Interviewer: The target is an FeS cluster biogenesis domain-containing protein from Actinomycetota: MITLTDTAAVKVKELLQAEGADDMALRVAVRPGGCSGFSYEMFFDSDIAADDEQANYGEDVRVVVDPASAQLLVGATLDYKDGLNQAGFNIINPNATRSCGCGQSFS

The starting nanobody, numbered sequentially rather than by an antibody scheme, is: QLQLVESGGGLVQAGGSLRLSCTASGSVELMGWFRQGPGKEREFVAYIYWRAGITYYADSVKGRFTISRDNAKNTLYLQMNSLKSEDTAVYYCAASPYLGFNDSAVWGKGTRVTVSS

Computed backbone of the complex, before any changes:
Amino acid sequence: MITLTDTAAVKVKELLQAEGADDMALRVAVRPGGCSGFSYEMFFDSDIAADDEQANYGEDVRVVVDPASAQLLVGATLDYKDGLNQAGFNIINPNATRSCGCGQSFS
Amino acid sequence: QLQLVESGGGLVQAGGSLRLSCTASGSVELMGWFRQGPGKEREFVAYIYWRAGITYYADSVKGRFTISRDNAKNTLYLQMNSLKSEDTAVYYCAASPYLGFNDSAVWGKGTRVTVSS
């Protein structure tokens, strides 16, 4: 299961509140592909399956991951950092074979 | 297919202002501006979480540039004030259907901004 840093969980809560989407979960999905070997999808989702892996961060933030993505995210961390060459959220995944050189936070 | 149409680039004197626009053809969760100066790697400028309206800026442009959006027109803006010669670059609009930029992100063709002394 992917782990959220404190800063990532706080930012997710901020986005949920600003959108009025308090009932939704953060879905993290990963597919093979992309320049790093993985392609990540991160979005708010209300459709939670019985076989999804779930983690809670406080009362307000729920993270859900489908079983296939959960295998590819073992030991992975979702972090949030302001600025620099990356756009906010960053996934640090020990299962990835390389970093993408395009400066994107999720690739 | 999500498509981006950019406009607003041009030649401007140092200290001047320009406003860039980027219209998206479909739904987005995240939009932003990147730029590539001569002989340099592409760098982040600013982004906005579309629905939340929350913004972030690179340190080099804070206080000078303002990112904003018009939901009705599905259009992203970048107001660039107090322009410096180091702001000379091709500016690219980027959009993602997800809460992060990745290989699924769509890029505009770019609009050139030249700041002369």

Designer: All structures and binding changes here come from computer predictions, not laboratory measurements.

Interviewer: The first edit is Y98F. Binder Y98 hydrogen-bonds to target E41 and rests against E41 and F43. Does its hydroxyl matter?

Designer: Predicted affinity is about the same, so the parent sequence stays. The phenylalanine contacts target E41, M42 and F43, and binder Y47 gains a hydrogen bond to the target's G88 backbone. The ring seems to matter more than the hydroxyl.

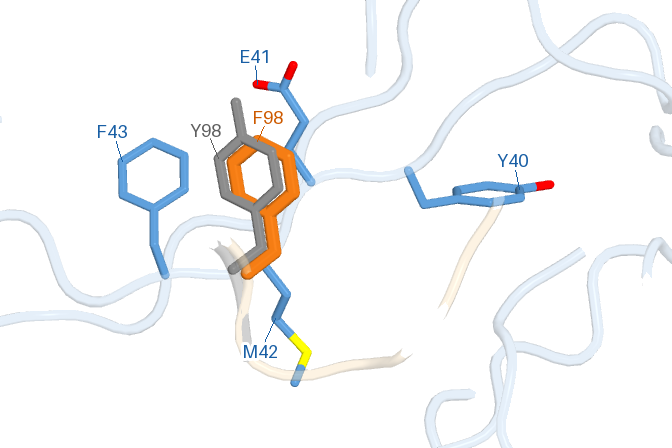
Y98F beside target Y40, E41, M42 and F43, with the old side chain gray, the new orange and target residues blue. Dashes in these pictures mark polar contacts in a single prediction; a bond that most other predictions lack is treated as absent in the text.

Interviewer: What about Y56D with L99D? Binder Y56 grazes target D82, while L99 lies against target M42, F43 and F44, sharing a backbone hydrogen bond with M42.

Designer: The design is far less likely to bind, by the model, and has no reliable placement. Burying a carboxylate among hydrophobic residues is probably costly, though either edit could contribute.

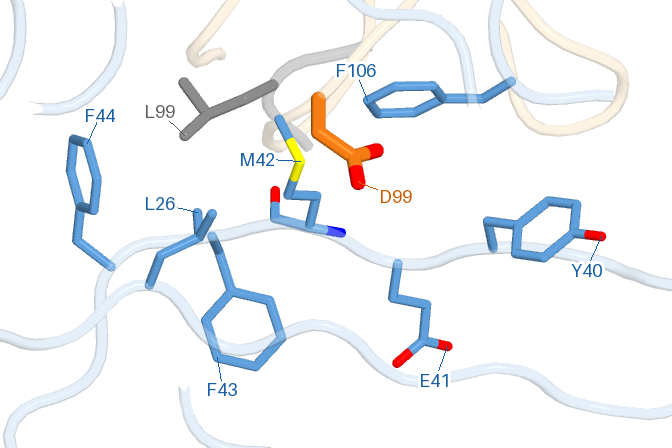
L99D overlaid on the parent pose, with target L26, Y40, E41, M42, F43, F44 and F106.

Interviewer: Next come Y47K and G100A. Binder Y47 hydrogen-bonds to target Y80 and contacts A87 and G88; binder G100 just brushes target F106.

Designer: The modelled interface improves, and this becomes the parent sequence. Binder K47 hydrogen-bonds to the target's A87 backbone, A100 lightly meets target F89, and binder D59 gains contact with target L84. Alanine may steady the loop, but the two edits' effects cannot be separated.

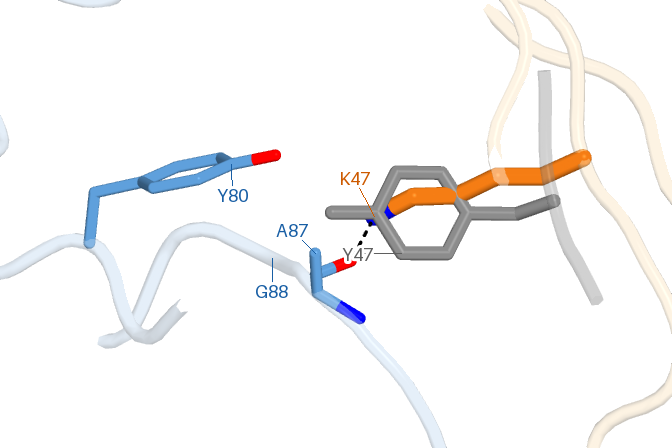
Y47K with target Y80, A87 and G88.

Interviewer: How do A52H and L99Y fare? Binder A52 touches target L15, and L99 sits along target M42 to F44.

Designer: Predicted affinity is far lower, with no dependable binding arrangement. Both replacements are larger and more polar, so either might fit poorly against these hydrophobic residues.

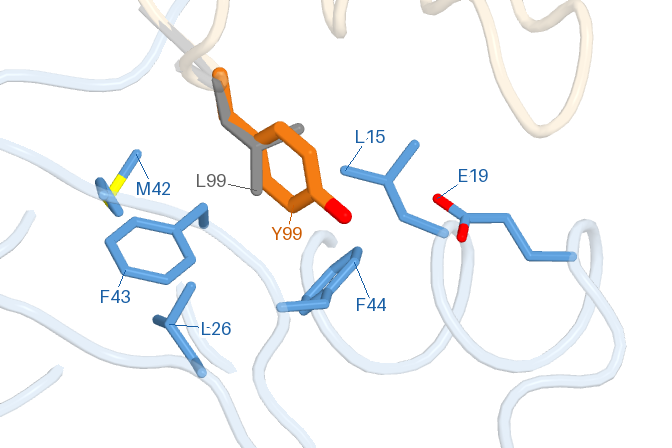
L99Y overlaid on the parent pose, with target L15, E19, L26, M42, F43 and F44.

Interviewer: And Y98K with N102Y? Binder Y98 contacts target E41, M42 and F43, and N102 hydrogen-bonds to the target's Y40 backbone.

Designer: The modelled interface deteriorates. The nanobody sits differently, and neither new residue holds a steady contact. Lysine might seem a good partner for target E41, but losing the ring, the asparagine's bond or both apparently outweighs any attraction.

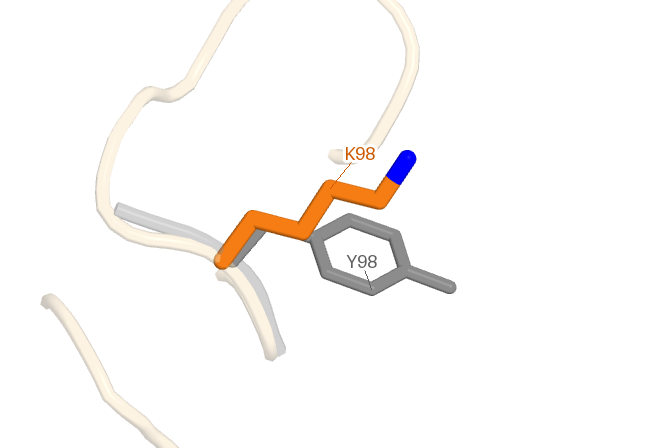
Y98K with the parent binder overlaid on the new pose and no target residue near enough to draw.

Interviewer: Y56F and L99F are paired next. In the parent sequence, Y56 hydrogen-bonds to target K11 and Y80 and touches A87, while L99 meets target M42 to F44.

Designer: By the model, binding is far less likely, and the placement is uncertain. The missing hydroxyl at binder position 56, the added bulk at 99, or both could be responsible.

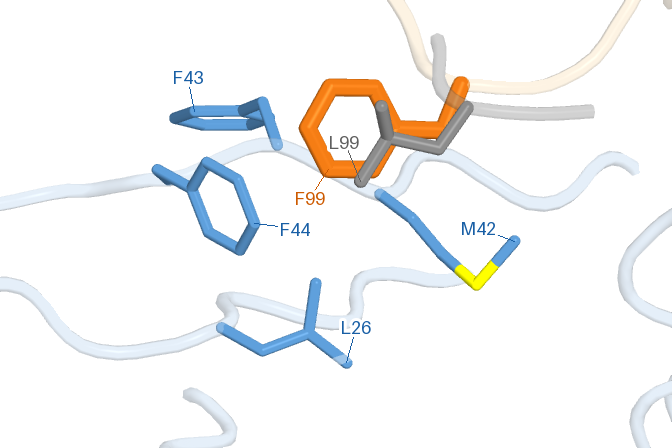
L99F with target L26, M42, F43 and F44.

Interviewer: What happens with Y49I and I54N? Binder Y49 leans on target L15 and F89, and I54 on target E14 and A18.

Designer: Predicted affinity is much lower, and no convincing complex emerges. Both edits remove nonpolar surface facing the target's helix, which plausibly loosens that side of the interface.

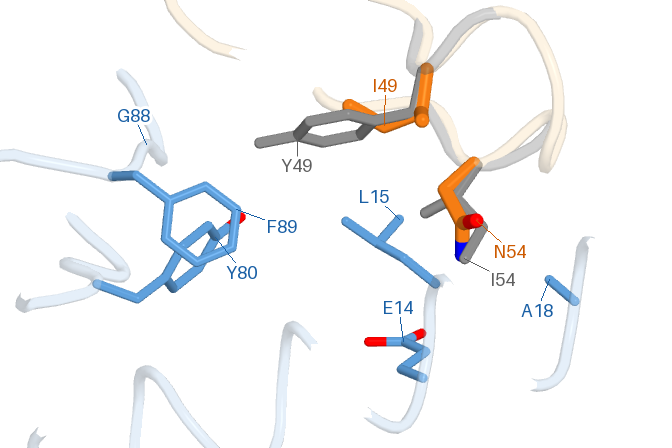
I54N and Y49I overlaid on the parent pose, with target E14, L15, A18, Y80, G88 and F89.

Interviewer: Take Y49R alone, replacing the ring beside target L15 and F89.

Designer: This design is far less likely to bind, by the model, which cannot place it reliably. Arginine has length, but its charged tip probably suits those hydrophobic neighbours badly.

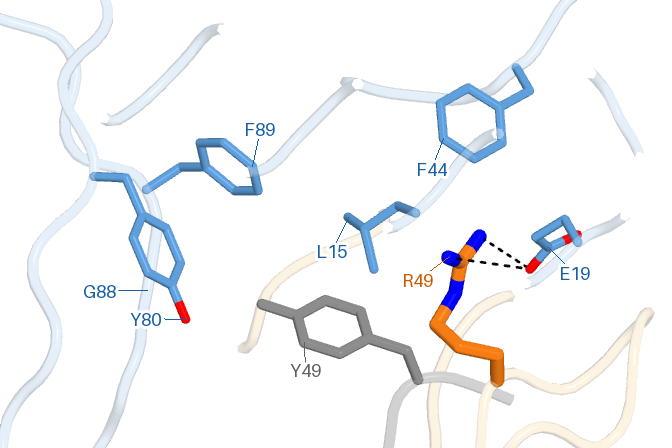
Y49R with target L15, E19, F44, Y80, G88 and F89.

Interviewer: Now A52V joins L99F, changing the residues against target L15 and target M42 to F44, respectively.

Designer: Predicted affinity is lower. Binder V52 meets target A18 and E19 instead. F99 keeps leucine's contacts and backbone bond while adding target L26 and F89, and binder F44 reaches target A87. More contact need not mean a better fit; crowding at either edited site is possible.

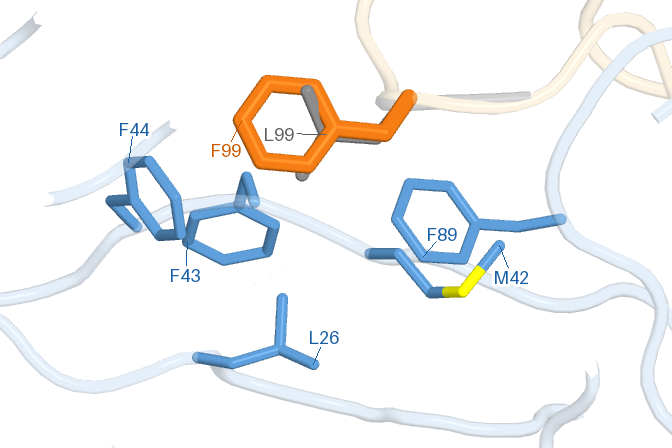
L99F with target L26, M42, F43, F44 and F89.

Interviewer: What does Y49G do, at the position facing target L15 and F89?

Designer: The modelled interface deteriorates sharply, leaving no trustworthy pose. Glycine offers no side chain to cover that patch, which suggests the tyrosine's own packing is important.

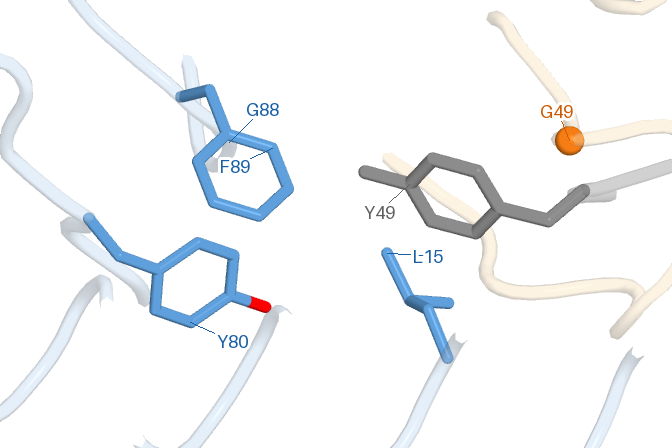
Y49G with target L15, Y80, G88 and F89.

Interviewer: And A52F by itself, where alanine touches target L15?

Designer: Binding is less likely, by the model. The ring reaches target E19, A21 and F44. Binder K47 trades its bond to target A87 for a hydrogen bond to Y80 and a salt bridge to D82, and binder F44 gains a backbone bond with target L84. However, binder R51 loses its salt bridge to target E19, so the bulk may displace a useful neighbour.

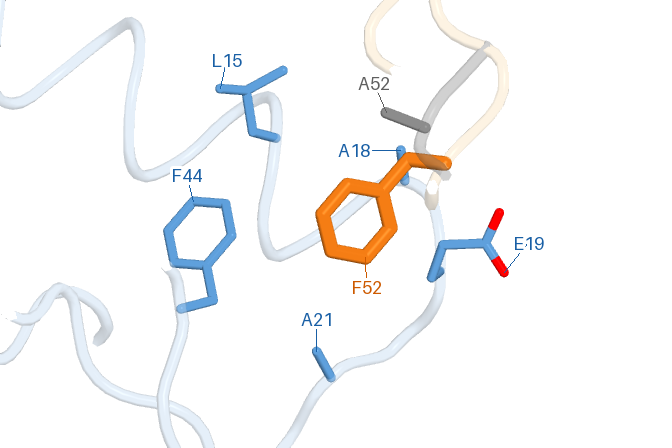
A52F with target L15, A18, E19, A21 and F44.

Interviewer: How about L99W alone, at the contact with target M42, F43 and F44?

Designer: Predicted affinity is far lower, and the nanobody finds no reliable position. Hydrophobicity is evidently not enough; tryptophan is probably too large to fit while preserving the backbone bond.

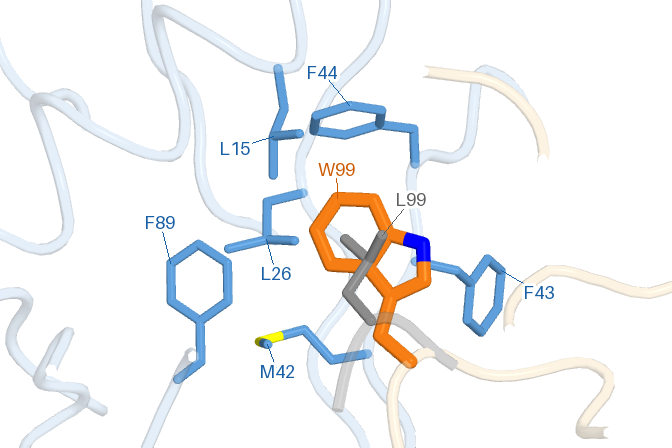
L99W with target L15, L26, M42, F43, F44 and F89.

Interviewer: Consider I54L with L99E. Binder I54 contacts target E14 and A18, and L99 the target strand around M42.

Designer: By the model, this design is much less likely to bind, with no clear docking arrangement. I suspect the glutamate, which brings charge to a hydrophobic site, but this pair alone cannot show that.

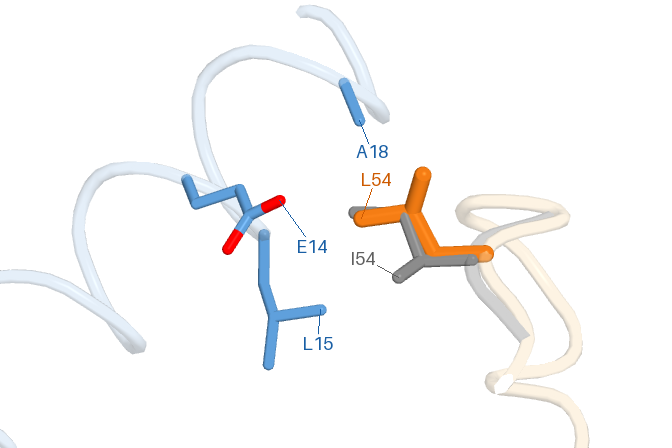
I54L overlaid on the parent pose, with target E14, L15 and A18.

Interviewer: What about I54K and Y98R? The isoleucine lies by target E14 and A18, the tyrosine by target E41, M42 and F43.

Designer: The modelled interface deteriorates greatly, and the pose changes. Binder K54 touches target F43 and forms salt bridges with D45 and D47, while R98 lands near the like-charged target K11. Neither pairs with the glutamate its position used to face, suggesting that these sites depend more on packing than on charge.

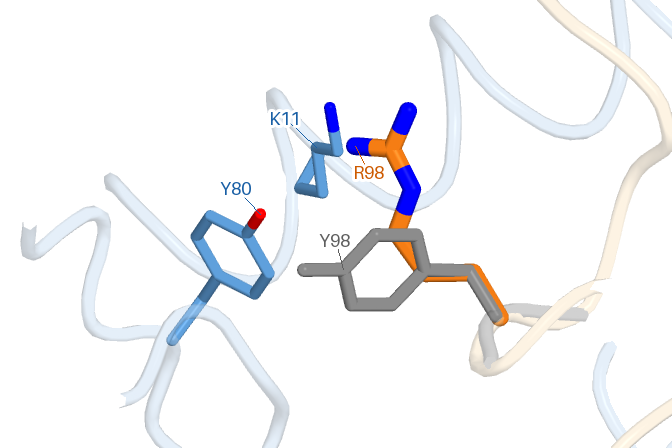
Y98R with the parent binder overlaid on the new pose, beside target K11 and Y80.

Interviewer: Next is I54L alone, again at the contact with target E14 and A18.

Designer: Predicted affinity is higher, and the edit enters the parent sequence. Leucine keeps both partners; binder F44 gains target A87, while binder D59 loses target L84. The contacts don't clearly explain the gain, though leucine's branching may fit the helix better. This also points to L99E as the problem in the earlier pair.

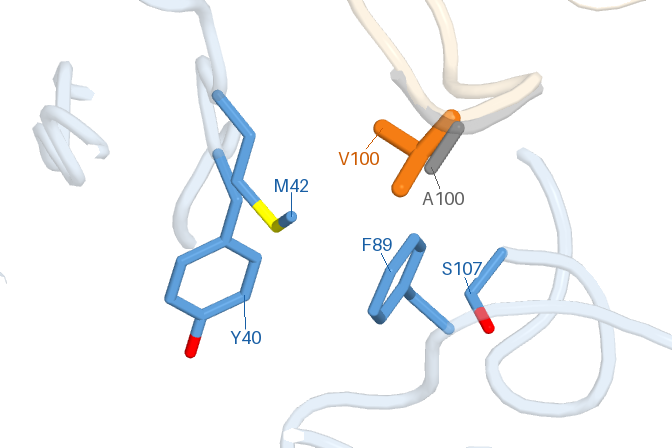
A100V with target Y40, M42, F89 and S107.

Interviewer: What does A100V do on the parent sequence that precedes I54L, where alanine only skims target F89?

Designer: That design comes just before I54L alone, and its predicted affinity is far lower, so it is not carried forward. Valine contacts target M42 and S107, and binder D59 loses target L84. There may be room for a methyl group here, while a branched side chain shifts the loop.

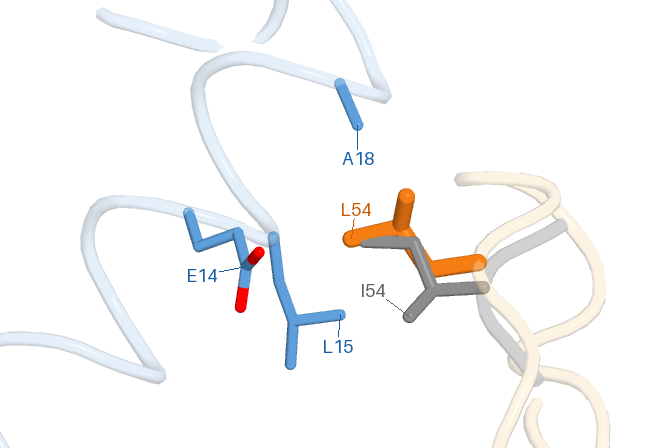
I54L with target E14, L15 and A18.

Interviewer: With leucine now against target E14 and A18, what does L54A do?

Designer: The design is less likely to bind, by the model. Alanine only grazes target L15, and binder K47 loses its packing against target A87. It is probably too short to cover the helix surface.

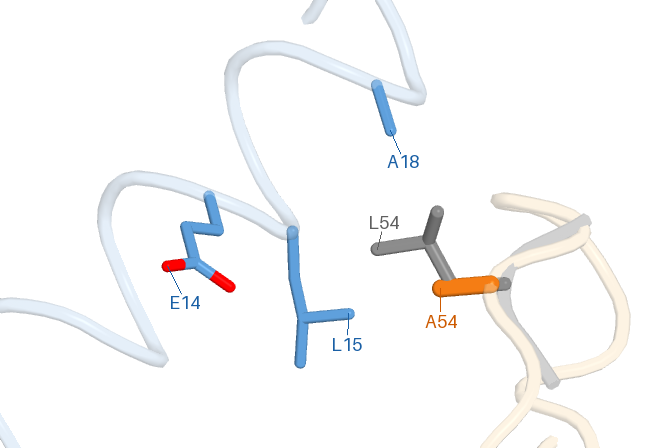
L54A with target E14, L15 and A18.

Interviewer: Then K47Y with Y56K. Binder K47 touches target A87 and hydrogen-bonds to its backbone, while Y56 rests against target D82.

Designer: The modelled interface improves, and both edits are kept. The restored Y47 hydrogen-bonds to target Y80 and D82 and touches A87, and K56 forms a salt bridge with target D82. Binder Y49 gains contacts with target K11 and F89, and L54 with target L15. Complementing the aspartate plausibly helps, though neither edit is isolated.

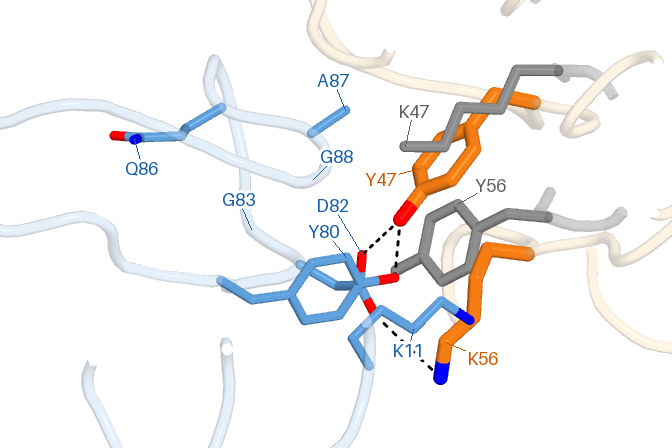
K47Y and Y56K with target K11, Y80, D82, G83, Q86, A87 and G88.

Interviewer: And Y98E? Binder Y98 hydrogen-bonds to target E41 and lies across E41, M42 and F43.

Designer: Predicted affinity is lower, so tyrosine stays. The glutamate touches only target E41, placing like charges together. Repulsion and lost ring packing probably both contribute.

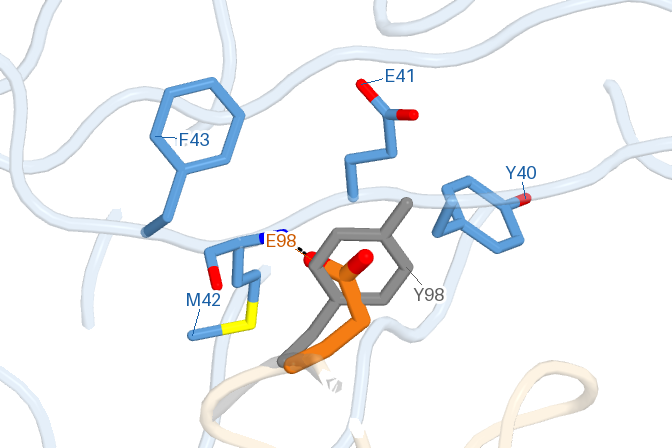
Y98E with target Y40, E41, M42 and F43.

Interviewer: Which design is best overall?

Designer: The one differing from the start by I54L, Y56K and G100A. It has a confidently modelled interface and far higher predicted affinity than the start: QLQLVESGGGLVQAGGSLRLSCTASGSVELMGWFRQGPGKEREFVAYIYWRAGLTKYADSVKGRFTISRDNAKNTLYLQMNSLKSEDTAVYYCAASPYLAFNDSAVWGKGTRVTVSS

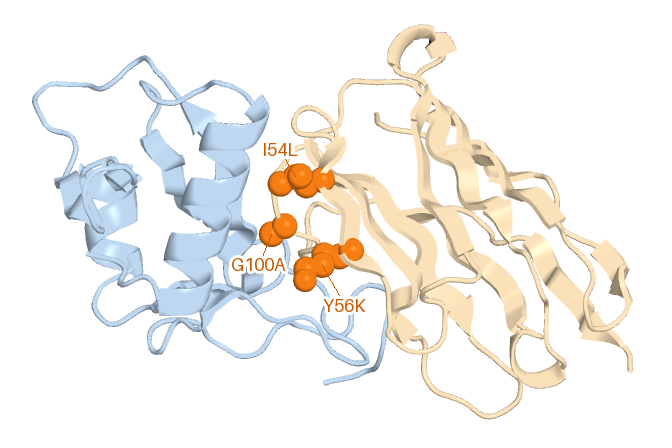
The final complex, target pale blue and binder pale orange, with the side chains changed by I54L, Y56K and G100A as orange spheres.

Interviewer: So what does this target want from a binder?

Designer: The predictions favor closely fitted hydrophobic side chains with polar contacts around them. Along the target's Y40 to F44 strand, that means leucine at binder position 99, with its backbone bond to target M42, and an aromatic ring at 98. Alanine suits position 100, and binder N102 bonds to the target's Y40 backbone.

Against the target's helix, they favor binder Y49 over target L15 and F89, leucine at 54, and a small residue at 52 that leaves R51 paired with target E19. Around target Y80 and D82, they favor binder Y47 and K56 together.

They disfavor charge or large rings at binder position 99, losing the ring at 49 or 98, extra bulk at 52 or 100, and trimming 54 to alanine.